# Fitting an antibody to a HEAT repeat protein

A lysine sits in a short loop between two helices, just after an aspartate and a proline. Around it, this HEAT repeat domain-containing protein from Nostocales offers both hydrophobic side chains and acidic ones. Our binder is an antibody Fv, made of a heavy variable domain (VH) and a light one (VL).

Target: MLQLAPTDSVAIVASFLFDPKEQICELAALTLGESRLEEAFDLLRNCWQQTRNVELRGTLLLAIGMLRQDKAIDYLISIVAQGKDIDAKDAIAALAIYREDRELWQRVDQASKQRANQ

Starting design: VH: QVQLQQSGPGLVKPSQTLSLTCGISGDSLSTLFSSLNWLRQSPSRGLEWLGRTLYRRGWKNDYAVSMKSRITINPDTSRNQFSLQLNSVTPEDTAVYYCARESPEFILGMLIYDIVWGRGTLVTVSS VL: QSVLTQPPSASGTPGQRVTISCSGSSSNIGWNISNWYQQVPGKPPKLLIYYKHLRSSGVSDRFSGSKSGTSASLAISGLQSEDEADYYCEAEDMSDPTIVFGGGTKLTVL

The predicted pose of the binder on its target:
Amino acid sequence: MLQLAPTDSVAIVASFLFDPKEQICELAALTLGESRLEEAFDLLRNCWQQTRNVELRGTLLLAIGMLRQDKAIDYLISIVAQGKDIDAKDAIAALAIYREDRELWQRVDQASKQRANQ
Amino acid sequence: QVQLQQSGPGLVKPSQTLSLTCGISGDSLSTLFSSLNWLRQSPSRGLEWLGRTLYRRGWKNDYAVSMKSRITINPDTSRNQFSLQLNSVTPEDTAVYYCARESPEFILGMLIYDIVWGRGTLVTVSS
Amino acid sequence: QSVLTQPPSASGTPGQRVTISCSGSSSNIGWNISNWYQQVPGKPPKLLIYYKHLRSSGVSDRFSGSKSGTSASLAISGLQSEDEADYYCEAEDMSDPTIVFGGGTKLTVL
Repeated sequence: MLQLAPTDSVAIVASFLFDPKEQICELAALTLGESRLEEAFDLLRNCWQQTRNVELRGTLLLAIGMLRQDKAIDYLISIVAQGKDIDAKDAIAALAIYREDRELWQRVDQASKQRANQ
Repeated sequence: QVQLQQSGPGLVKPSQTLSLTCGISGDSLSTLFSSLNWLRQSPSRGLEWLGRTLYRRGWKNDYAVSMKSRITINPDTSRNQFSLQLNSVTPEDTAVYYCARESPEFILGMLIYDIVWGRGTLVTVSS
Repeated sequence: QSVLTQPPSASGTPGQRVTISCSGSSSNIGWNISNWYQQVPGKPPKLLIYYKHLRSSGVSDRFSGSKSGTSASLAISGLQSEDEADYYCEAEDMSDPTIVFGGGTKLTVL
């Protein structure tokens, strides 16, 4: 598991976020997300902001949600509120693992409501 | 242990459709990010990649540019197999045809890249 | 014509080091994946090297891969009779999803 690996293992996996093969990019993204490592958020977010590939963007948001970090959740909720329609849809999908967290899901609902008033 | 079993006729007449099947044992056809490939090899052209089907957020097919007009690759998850159809064959399509499964994963931060090949099927296109 | 260029043959004596070259372009070998396969007559290809220099599971450390610019190289040290086989390089061309192979190199162990 990546959780048991040294910090340089994170950098090695992150280097594949920009691999020519989309398959490998998505595998790297999910590997970072499953690790729940603190440094993975910035790596995933930076990649998400750079790529225009719709499938990869969705997988990156899913990976960000898997981190279970407050900053990652806050980022996804901000996309629900203020992002493009497709990104907001993908962010909601990425937050779905938290649906049973009543307090968090109220924040998701509030962000969706804010979106609808725009 | 993943193994591939190829099947299909070894002789096809010109202008007909070549049809081959590759079954997978030891793993699921729809393992995420696995790539299911068809290739062929002949003395005159060497080793050629024909195309693949890939499972991610659904099945995505990619075909070699030279083959796009004649080729179809179909997954069949119920039978855990995938197929090749090559239309309008000519004697130049005579080759040993291979299926191959590519399965990348990260283990302890290292990319492990595995490719399993079928045994090959000699297909002769002749009258 | 192969997109990747390999010498058609190579040879060496047991114990020597042999290098097989593969020339491509910036659209395939440049930063792209460069794989090497060994094929023994009558069998399908076997992956030796992936991602330029990483050895596949179970492959001897006598096999090493490298890349410089638009060229890739397979080196076999401590040459053994069982190394006699065909060797193919492979890369993914960055044009719309094309995997390309070299024409192959027949290695003879003298």

All structures and binding outcomes here come from computation, not from experiment. Numbering runs sequentially along each chain rather than following an antibody scheme. Binder residues are marked VH or VL, and unmarked ones, like that lysine, K21, belong to the target.

At the start, VH F106 lies against V13, F16, L27, A28 and T31, while VL reaches the loop from D19 to K21. Each step tries a few script-chosen substitutions on the working design, the best one so far.

## Step 1

VH P104 rests on Q23, I24 and L27, while VH L32 grazes L30 and VH L108 grazes S9. Is the binder expected to attach better after VH L32→R + VH P104→Y + VH L108→Q?

Prediction: Yes, it attaches better, and this becomes the working design.

VH R32 settles against L30, VH Y104 lies on K21 and I24, and VH Q108 stays peripheral. VL Y51 gains contact with I24, though hydrogen bonds to Q23 and K21 disappear. Better packing may outweigh those losses, but no single substitution can be credited.

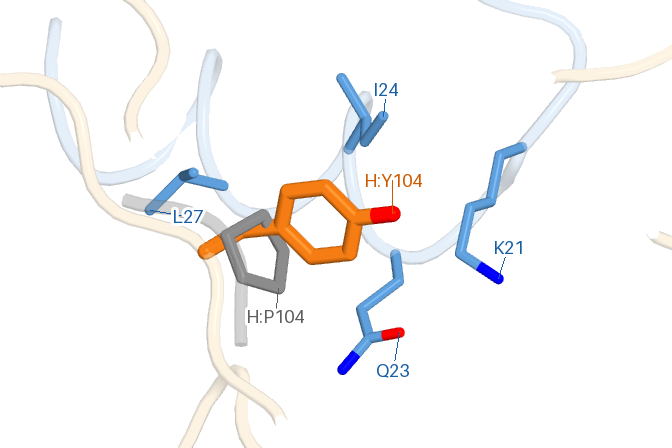
VH P104→Y beside K21, Q23, I24 and L27, with the old side chain gray, the new one orange and target residues blue. Dashes in these pictures mark polar contacts in a single prediction; a bond that most other predictions lack is treated as absent in the text.

## Step 2

Salt bridges link VH R56 to E26, VH R57 to D90 and VL E92 to K21, while VH Q108 brushes Q3 and S9. True or false: VH R56→Y + VH R57→K + VH Q108→F + VL E92→D would favor predicted binding?

Prediction: False; it strongly disfavors binding, and the working design stays.

The variant cannot be placed reliably, so its contacts are unknown. Disturbing several charged partners while adding bulky rings may be too much at once.

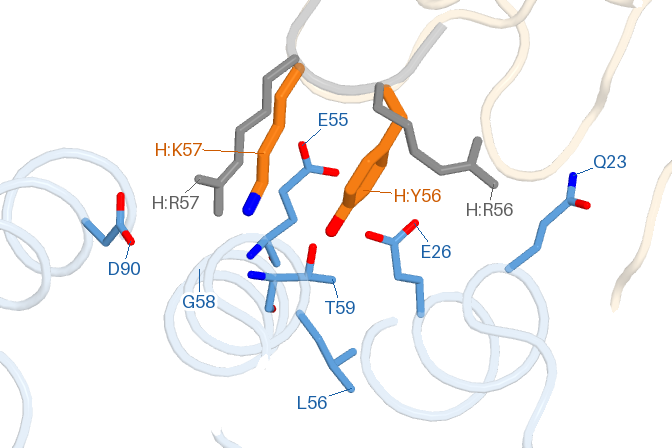
VH R56→Y + VH R57→K laid onto the earlier pose, near Q23, E26, E55 and D90.

## Step 3

VH R56 leans on Q23 and E26, VH Y104 covers K21 and I24, and VL E92 pairs with K21. Does VH R56→Y + VH Y104→F + VL E92→S make a better modelled binder?

Prediction: No, it makes a far poorer one, which is dropped.

Again there is no trustworthy pose. Both this step and the previous one put tyrosine at VH 56 and alter VL E92, so either change could be responsible.

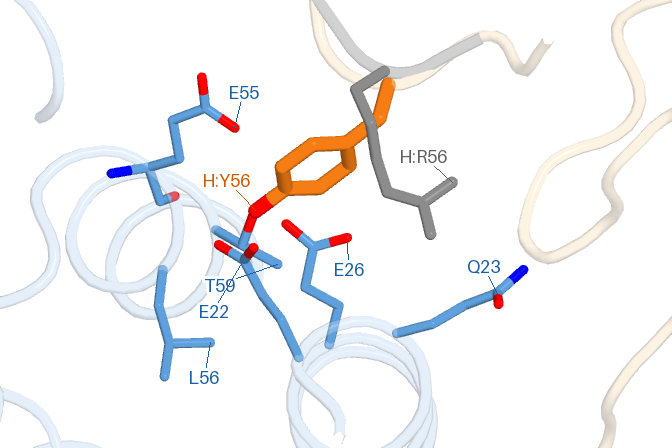
VH R56→Y laid onto the earlier pose, near E22, Q23, E26 and E55.

## Step 4

VH S34 only skims Q23, and VH R56 still pairs with E26. Is VH S34→N + VH R56→S predicted to hurt the interaction?

Prediction: No, it probably stays about the same, and the working design is unchanged.

VH N34 also skims Q23, and VH S56 hardly reaches E26. However, VH K60 now pairs with E26 and VH R57 with E55, suggesting that nearby positive charges can cover for the missing arginine.

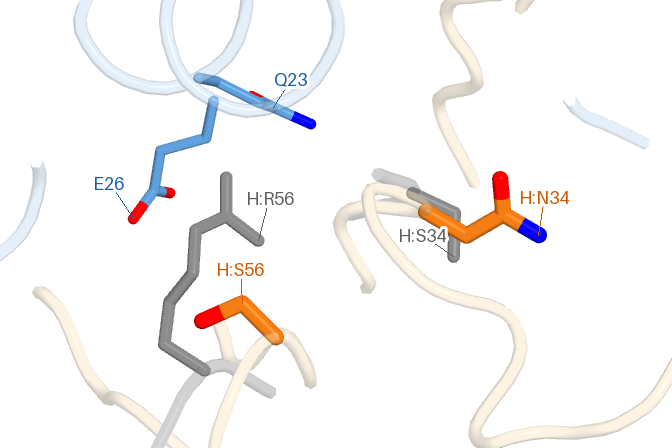
VH S34→N + VH R56→S with Q23 and E26.

## Step 5

VH R56 lies against Q23 and E26, while VH Y113 has no lasting contact with the target. What is the verdict on VH R56→S + VH Y113→M?

Prediction: Favorable; binding goes up, and both substitutions carry forward.

VH S56 grazes E26 and E55, and VH M113 makes no steady contact. New salt bridges join VH R32 to E26 and VH E102 to K21, so the benefit may be indirect. Since step 4 has the same serine, the difference lies in adding VH M113, keeping VH S34, or both.

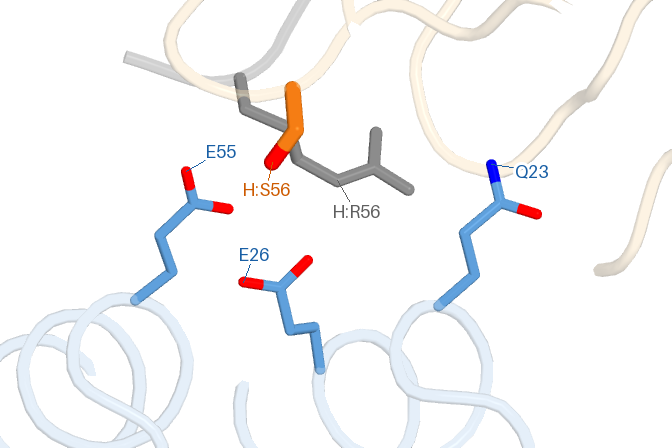
VH R56→S with Q23, E26 and E55.

## Step 6

VL Y51 rests on F16 and D19 and hydrogen-bonds to the latter, while VL E92 pairs with K21. Is attachment expected to improve after VL Y51→H + VL E92→Q?

Prediction: No, the binder attaches less well, so neither is kept.

VL H51 preserves the F16 contact and the hydrogen bond, but no longer packs against D19. Neutral VL Q92 merely brushes P20 and K21. The lost salt bridge is a plausible cost, though the smaller ring may contribute.

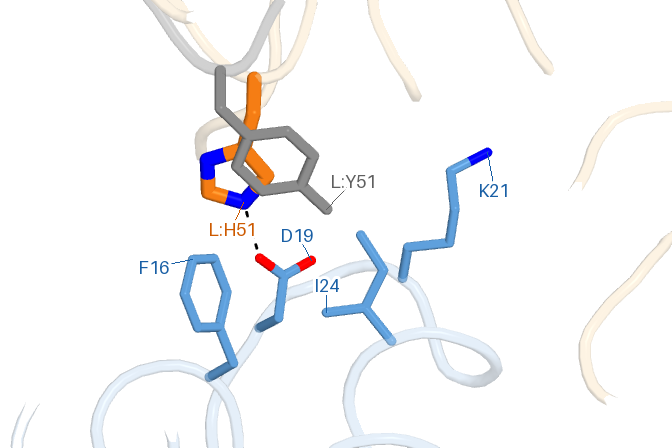
VL Y51→H with F16, D19, K21 and I24.

## Step 7

VH Q108 now sits against Q3, and VL Y51 holds its hydrogen bond to D19. True or false: VH Q108→N + VL Y51→F would favor computed binding?

Prediction: False; it disfavors binding and is set aside.

VL F51 contacts F16 and I24 but has no hydroxyl to offer D19. The shorter VH N108 only skims Q3, A5 and S9. The missing hydrogen bond is a likely cause, although the two effects cannot be separated.

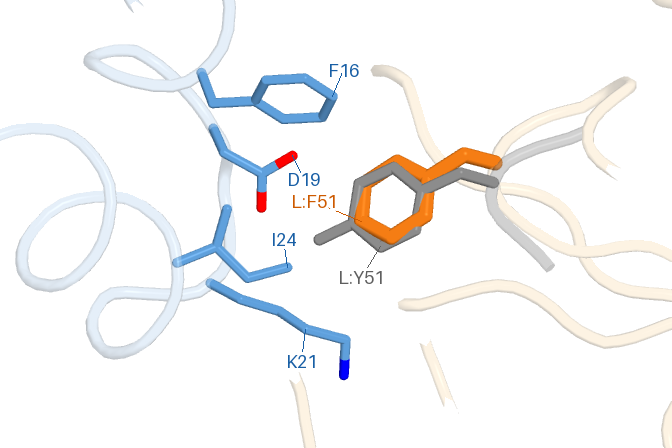
VL Y51→F with F16, D19, K21 and I24.

## Step 8

VH S35 grazes Q23, VL N32 grazes P20, VL I33 lies on P20 and K21, and VL K52 has no stable contact. Does VH S35→D + VL N32→M + VL I33→K + VL K52→D give a better predicted binder?

Prediction: Yes, it is the better binder, and all four join the working design.

VH D35 forms a salt bridge with K21, which VH E102 gives up, and hydrogen-bonds to Q23. VL M32 nestles against P20, while VL K33 and VL D52 make no steady contact. A well-placed acid and a nonpolar partner for the proline could together explain the gain.

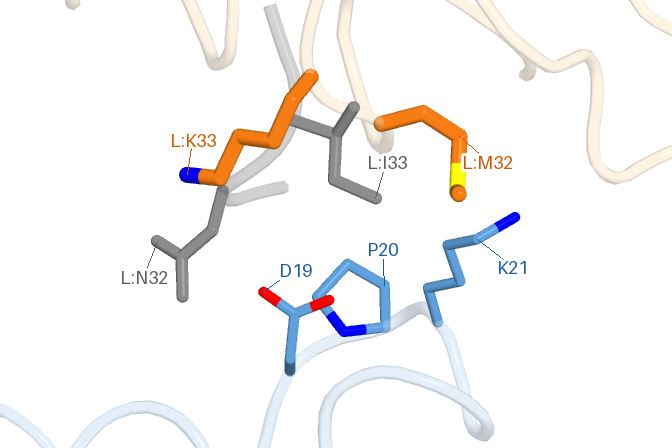
VL N32→M + VL I33→K with D19, P20 and K21.

## Step 9

VH F33 spreads across Q23, E26, L27 and L30, VH L54 brushes Q23, and VH L111 rests on F16. Is VH F33→Y + VH L54→V + VH L111→M expected to hurt the interaction?

Prediction: Yes, it likely hurts a great deal, and the variant is discarded.

VH Y33 loses L30, and VH K60 parts from E55, while VH V54 and VH M111 keep their predecessors' contacts. A hydroxyl may be unwelcome near the target's leucines, but these modest shifts do not explain so large a drop.

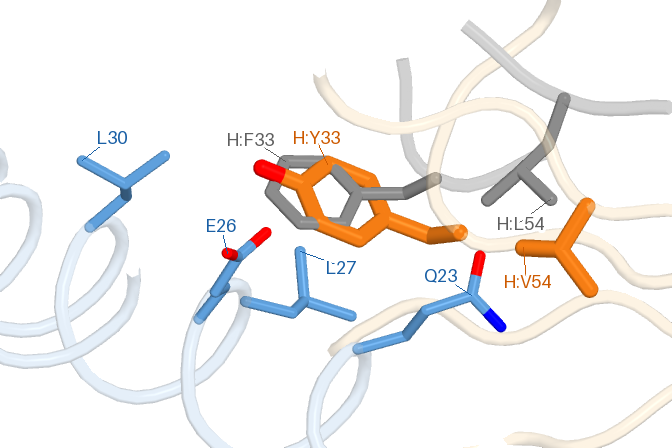
VH F33→Y + VH L54→V with Q23, E26, L27 and L30.

## Step 10

VH R57 pairs with E26 and hydrogen-bonds to T59 and the E55 backbone, while VH K60 pairs with E55. VH F33 spans Q23 to L30, and VH L111 meets F16. What is the verdict on VH F33→E + VH R57→F + VH K60→R + VH L111→M?

Prediction: Unfavorable; binding falls sharply, and nothing carries forward.

VH E33 puts a negative charge beside E26. VH F57 trades polar bonds for packing, and VH R60 only grazes E22. Charge mismatch seems likely, although VH M111, still on F16, is shared with step 9 and remains a suspect.

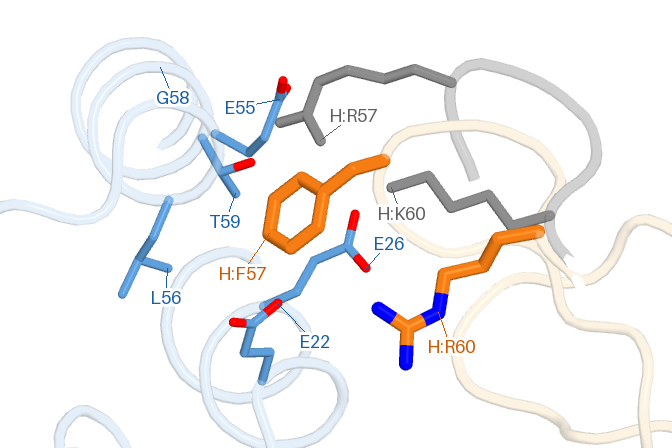
VH R57→F + VH K60→R with E22, E26, E55 and T59.

## Step 11

VH S34 skims Q23, VH R52 sits near the like-charged K21, VH G109 brushes S9, I12 and V13, and VH L111 touches F16. Does modelled attachment improve with VH S34→D + VH R52→L + VH G109→D + VH L111→Y?

Prediction: No, the binder attaches less well, and the working design stands.

VH D109 hydrogen-bonds to S9, VH Y111 reaches F16, I24 and L27, and VH D34 and VH L52 make no lasting contact. These seemingly helpful contacts do not account for the result. Partly burying an aspartate might carry a hidden cost.

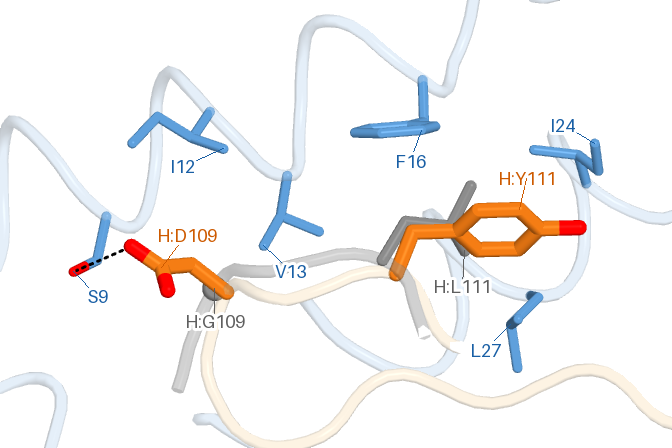
VH G109→D + VH L111→Y with S9, I12, F16, I24 and L27.

## Step 12

VH G58 has no regular partner on the target, and VH E105 only just reaches L27. True or false: VH G58→Y + VH E105→S would favor predicted binding?

Prediction: False; binding is essentially unaffected, so the pair is not adopted.

VH Y58 lies against E55 and hydrogen-bonds to it, while VH S105 still grazes L27. The new bond may simply replace one that E55 makes with water.

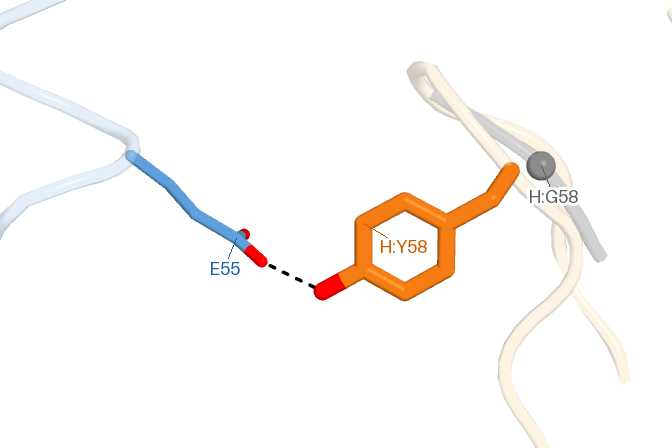
VH G58→Y with E55.

## Step 13

VH Q108 lightly touches Q3 and S9, while VH L36 and VH I115 have no steady contacts. Is the VH L36→W + VH Q108→L + VH I115→V version computed to be a better binder?

Prediction: No, the two are on par, and the working design remains.

VH L108 skims M1, L4 and S9, and the other two stay disengaged, which may explain the flat result. VH D35 loses its salt bridge with K21, hinting that this bond is not indispensable.

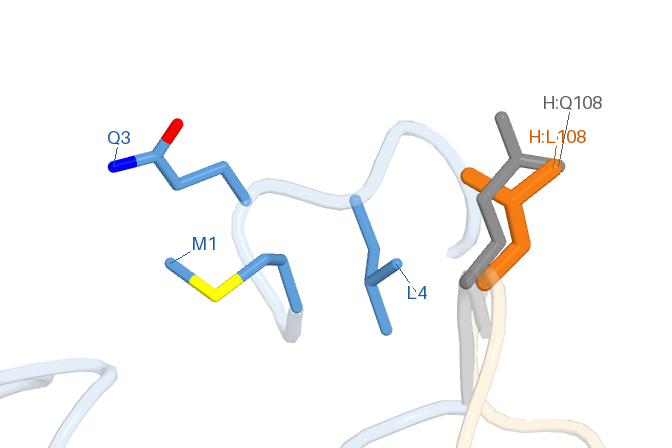
VH Q108→L with M1, Q3 and L4.

## Step 14

VH D35 holds K21 and Q23, VH R57 engages E26, E55 and T59, VH Y104 covers K21 and I24, and VL W31 rests on P20. Is VH D35→N + VH R57→P + VH Y104→R + VL W31→I predicted to hurt the interaction?

Prediction: Yes, it likely does, and it is not kept.

The binder shifts to a different pose, with VH R104 at T31 and E34, and VL I31 on L62. VH N35 and VH P57 have no stable partners. Removing several anchors together probably undoes the original fit.

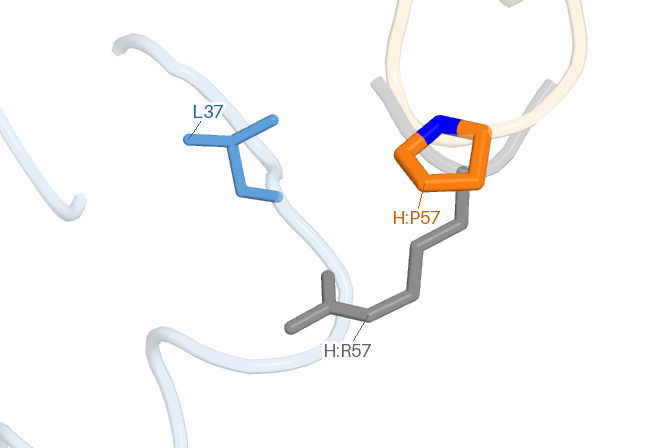
VH R57→P near L37, with the old binder laid onto the new pose.

## Step 15

VH F33 covers Q23, E26, L27 and L30, VH D35 bonds to K21 and Q23, and VL M32 sits on P20. What is the verdict on VH F33→V + VH D35→Y + VL M32→F?

Prediction: Unfavorable; binding goes down, and the variant is left behind.

VH V33 reaches only L27. VH Y35 keeps a hydrogen bond to Q23 but meets K21 without a charge, and VL F32 contacts P20 and K21. The added rings apparently cannot offset the smaller side chain at VH 33, the lost acid, or both.

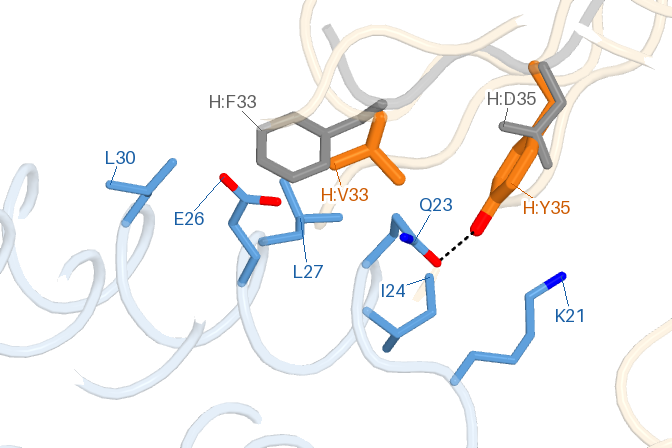
VH F33→V + VH D35→Y with K21, Q23, E26, L27 and L30.

## The resulting design

The best design is the one from step 8, which includes the substitutions from steps 1 and 5. It is predicted to bind far better than the start, with a confidently modelled interface.

Final design: VH: QVQLQQSGPGLVKPSQTLSLTCGISGDSLSTRFSDLNWLRQSPSRGLEWLGRTLYSRGWKNDYAVSMKSRITINPDTSRNQFSLQLNSVTPEDTAVYYCARESYEFIQGMLIMDIVWGRGTLVTVSS VL: QSVLTQPPSASGTPGQRVTISCSGSSSNIGWMKSNWYQQVPGKPPKLLIYYDHLRSSGVSDRFSGSKSGTSASLAISGLQSEDEADYYCEAEDMSDPTIVFGGGTKLTVL

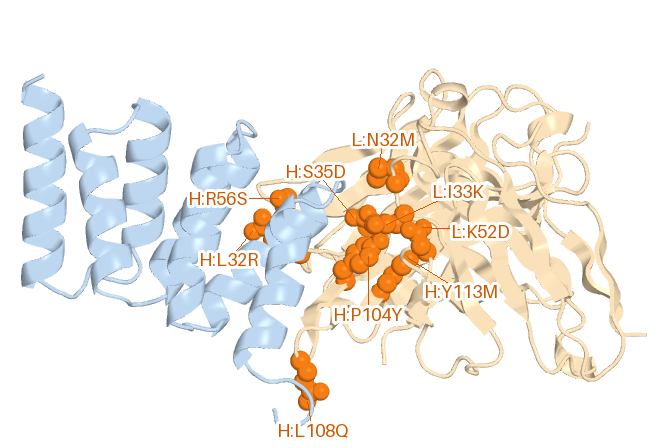
The whole complex, with the target pale blue, the binder pale orange and side chains that differ from the start as orange spheres.

## What this target wants

Because substitutions come in groups, lessons about single positions are inferences. The predictions favor matching charges: acids at VH 35 and VL 92 for K21, and basic side chains at VH 32, VH 57 and VH 60 for E26 and E55. With those basic neighbors present, serine suffices at VH 56.

They also favor aromatic and nonpolar cover: VH F33 over L27 and L30, VH Y104 on K21 and I24, VH L111 on F16, and VL W31 and VL M32 on P20. VH F106 spans the hydrophobic patch, though no step varies it. Tyrosine suits VL 51, offering a ring to F16 and a hydroxyl to D19.

The combinations to avoid, by these predictions, are those that replace VH F33, VH R57, VH L111, VL Y51 or VL E92, put tyrosine at VH 56, or bring an acid close to E26. Extra contacts elsewhere do not reliably improve computed binding, so keeping this central fit comes first.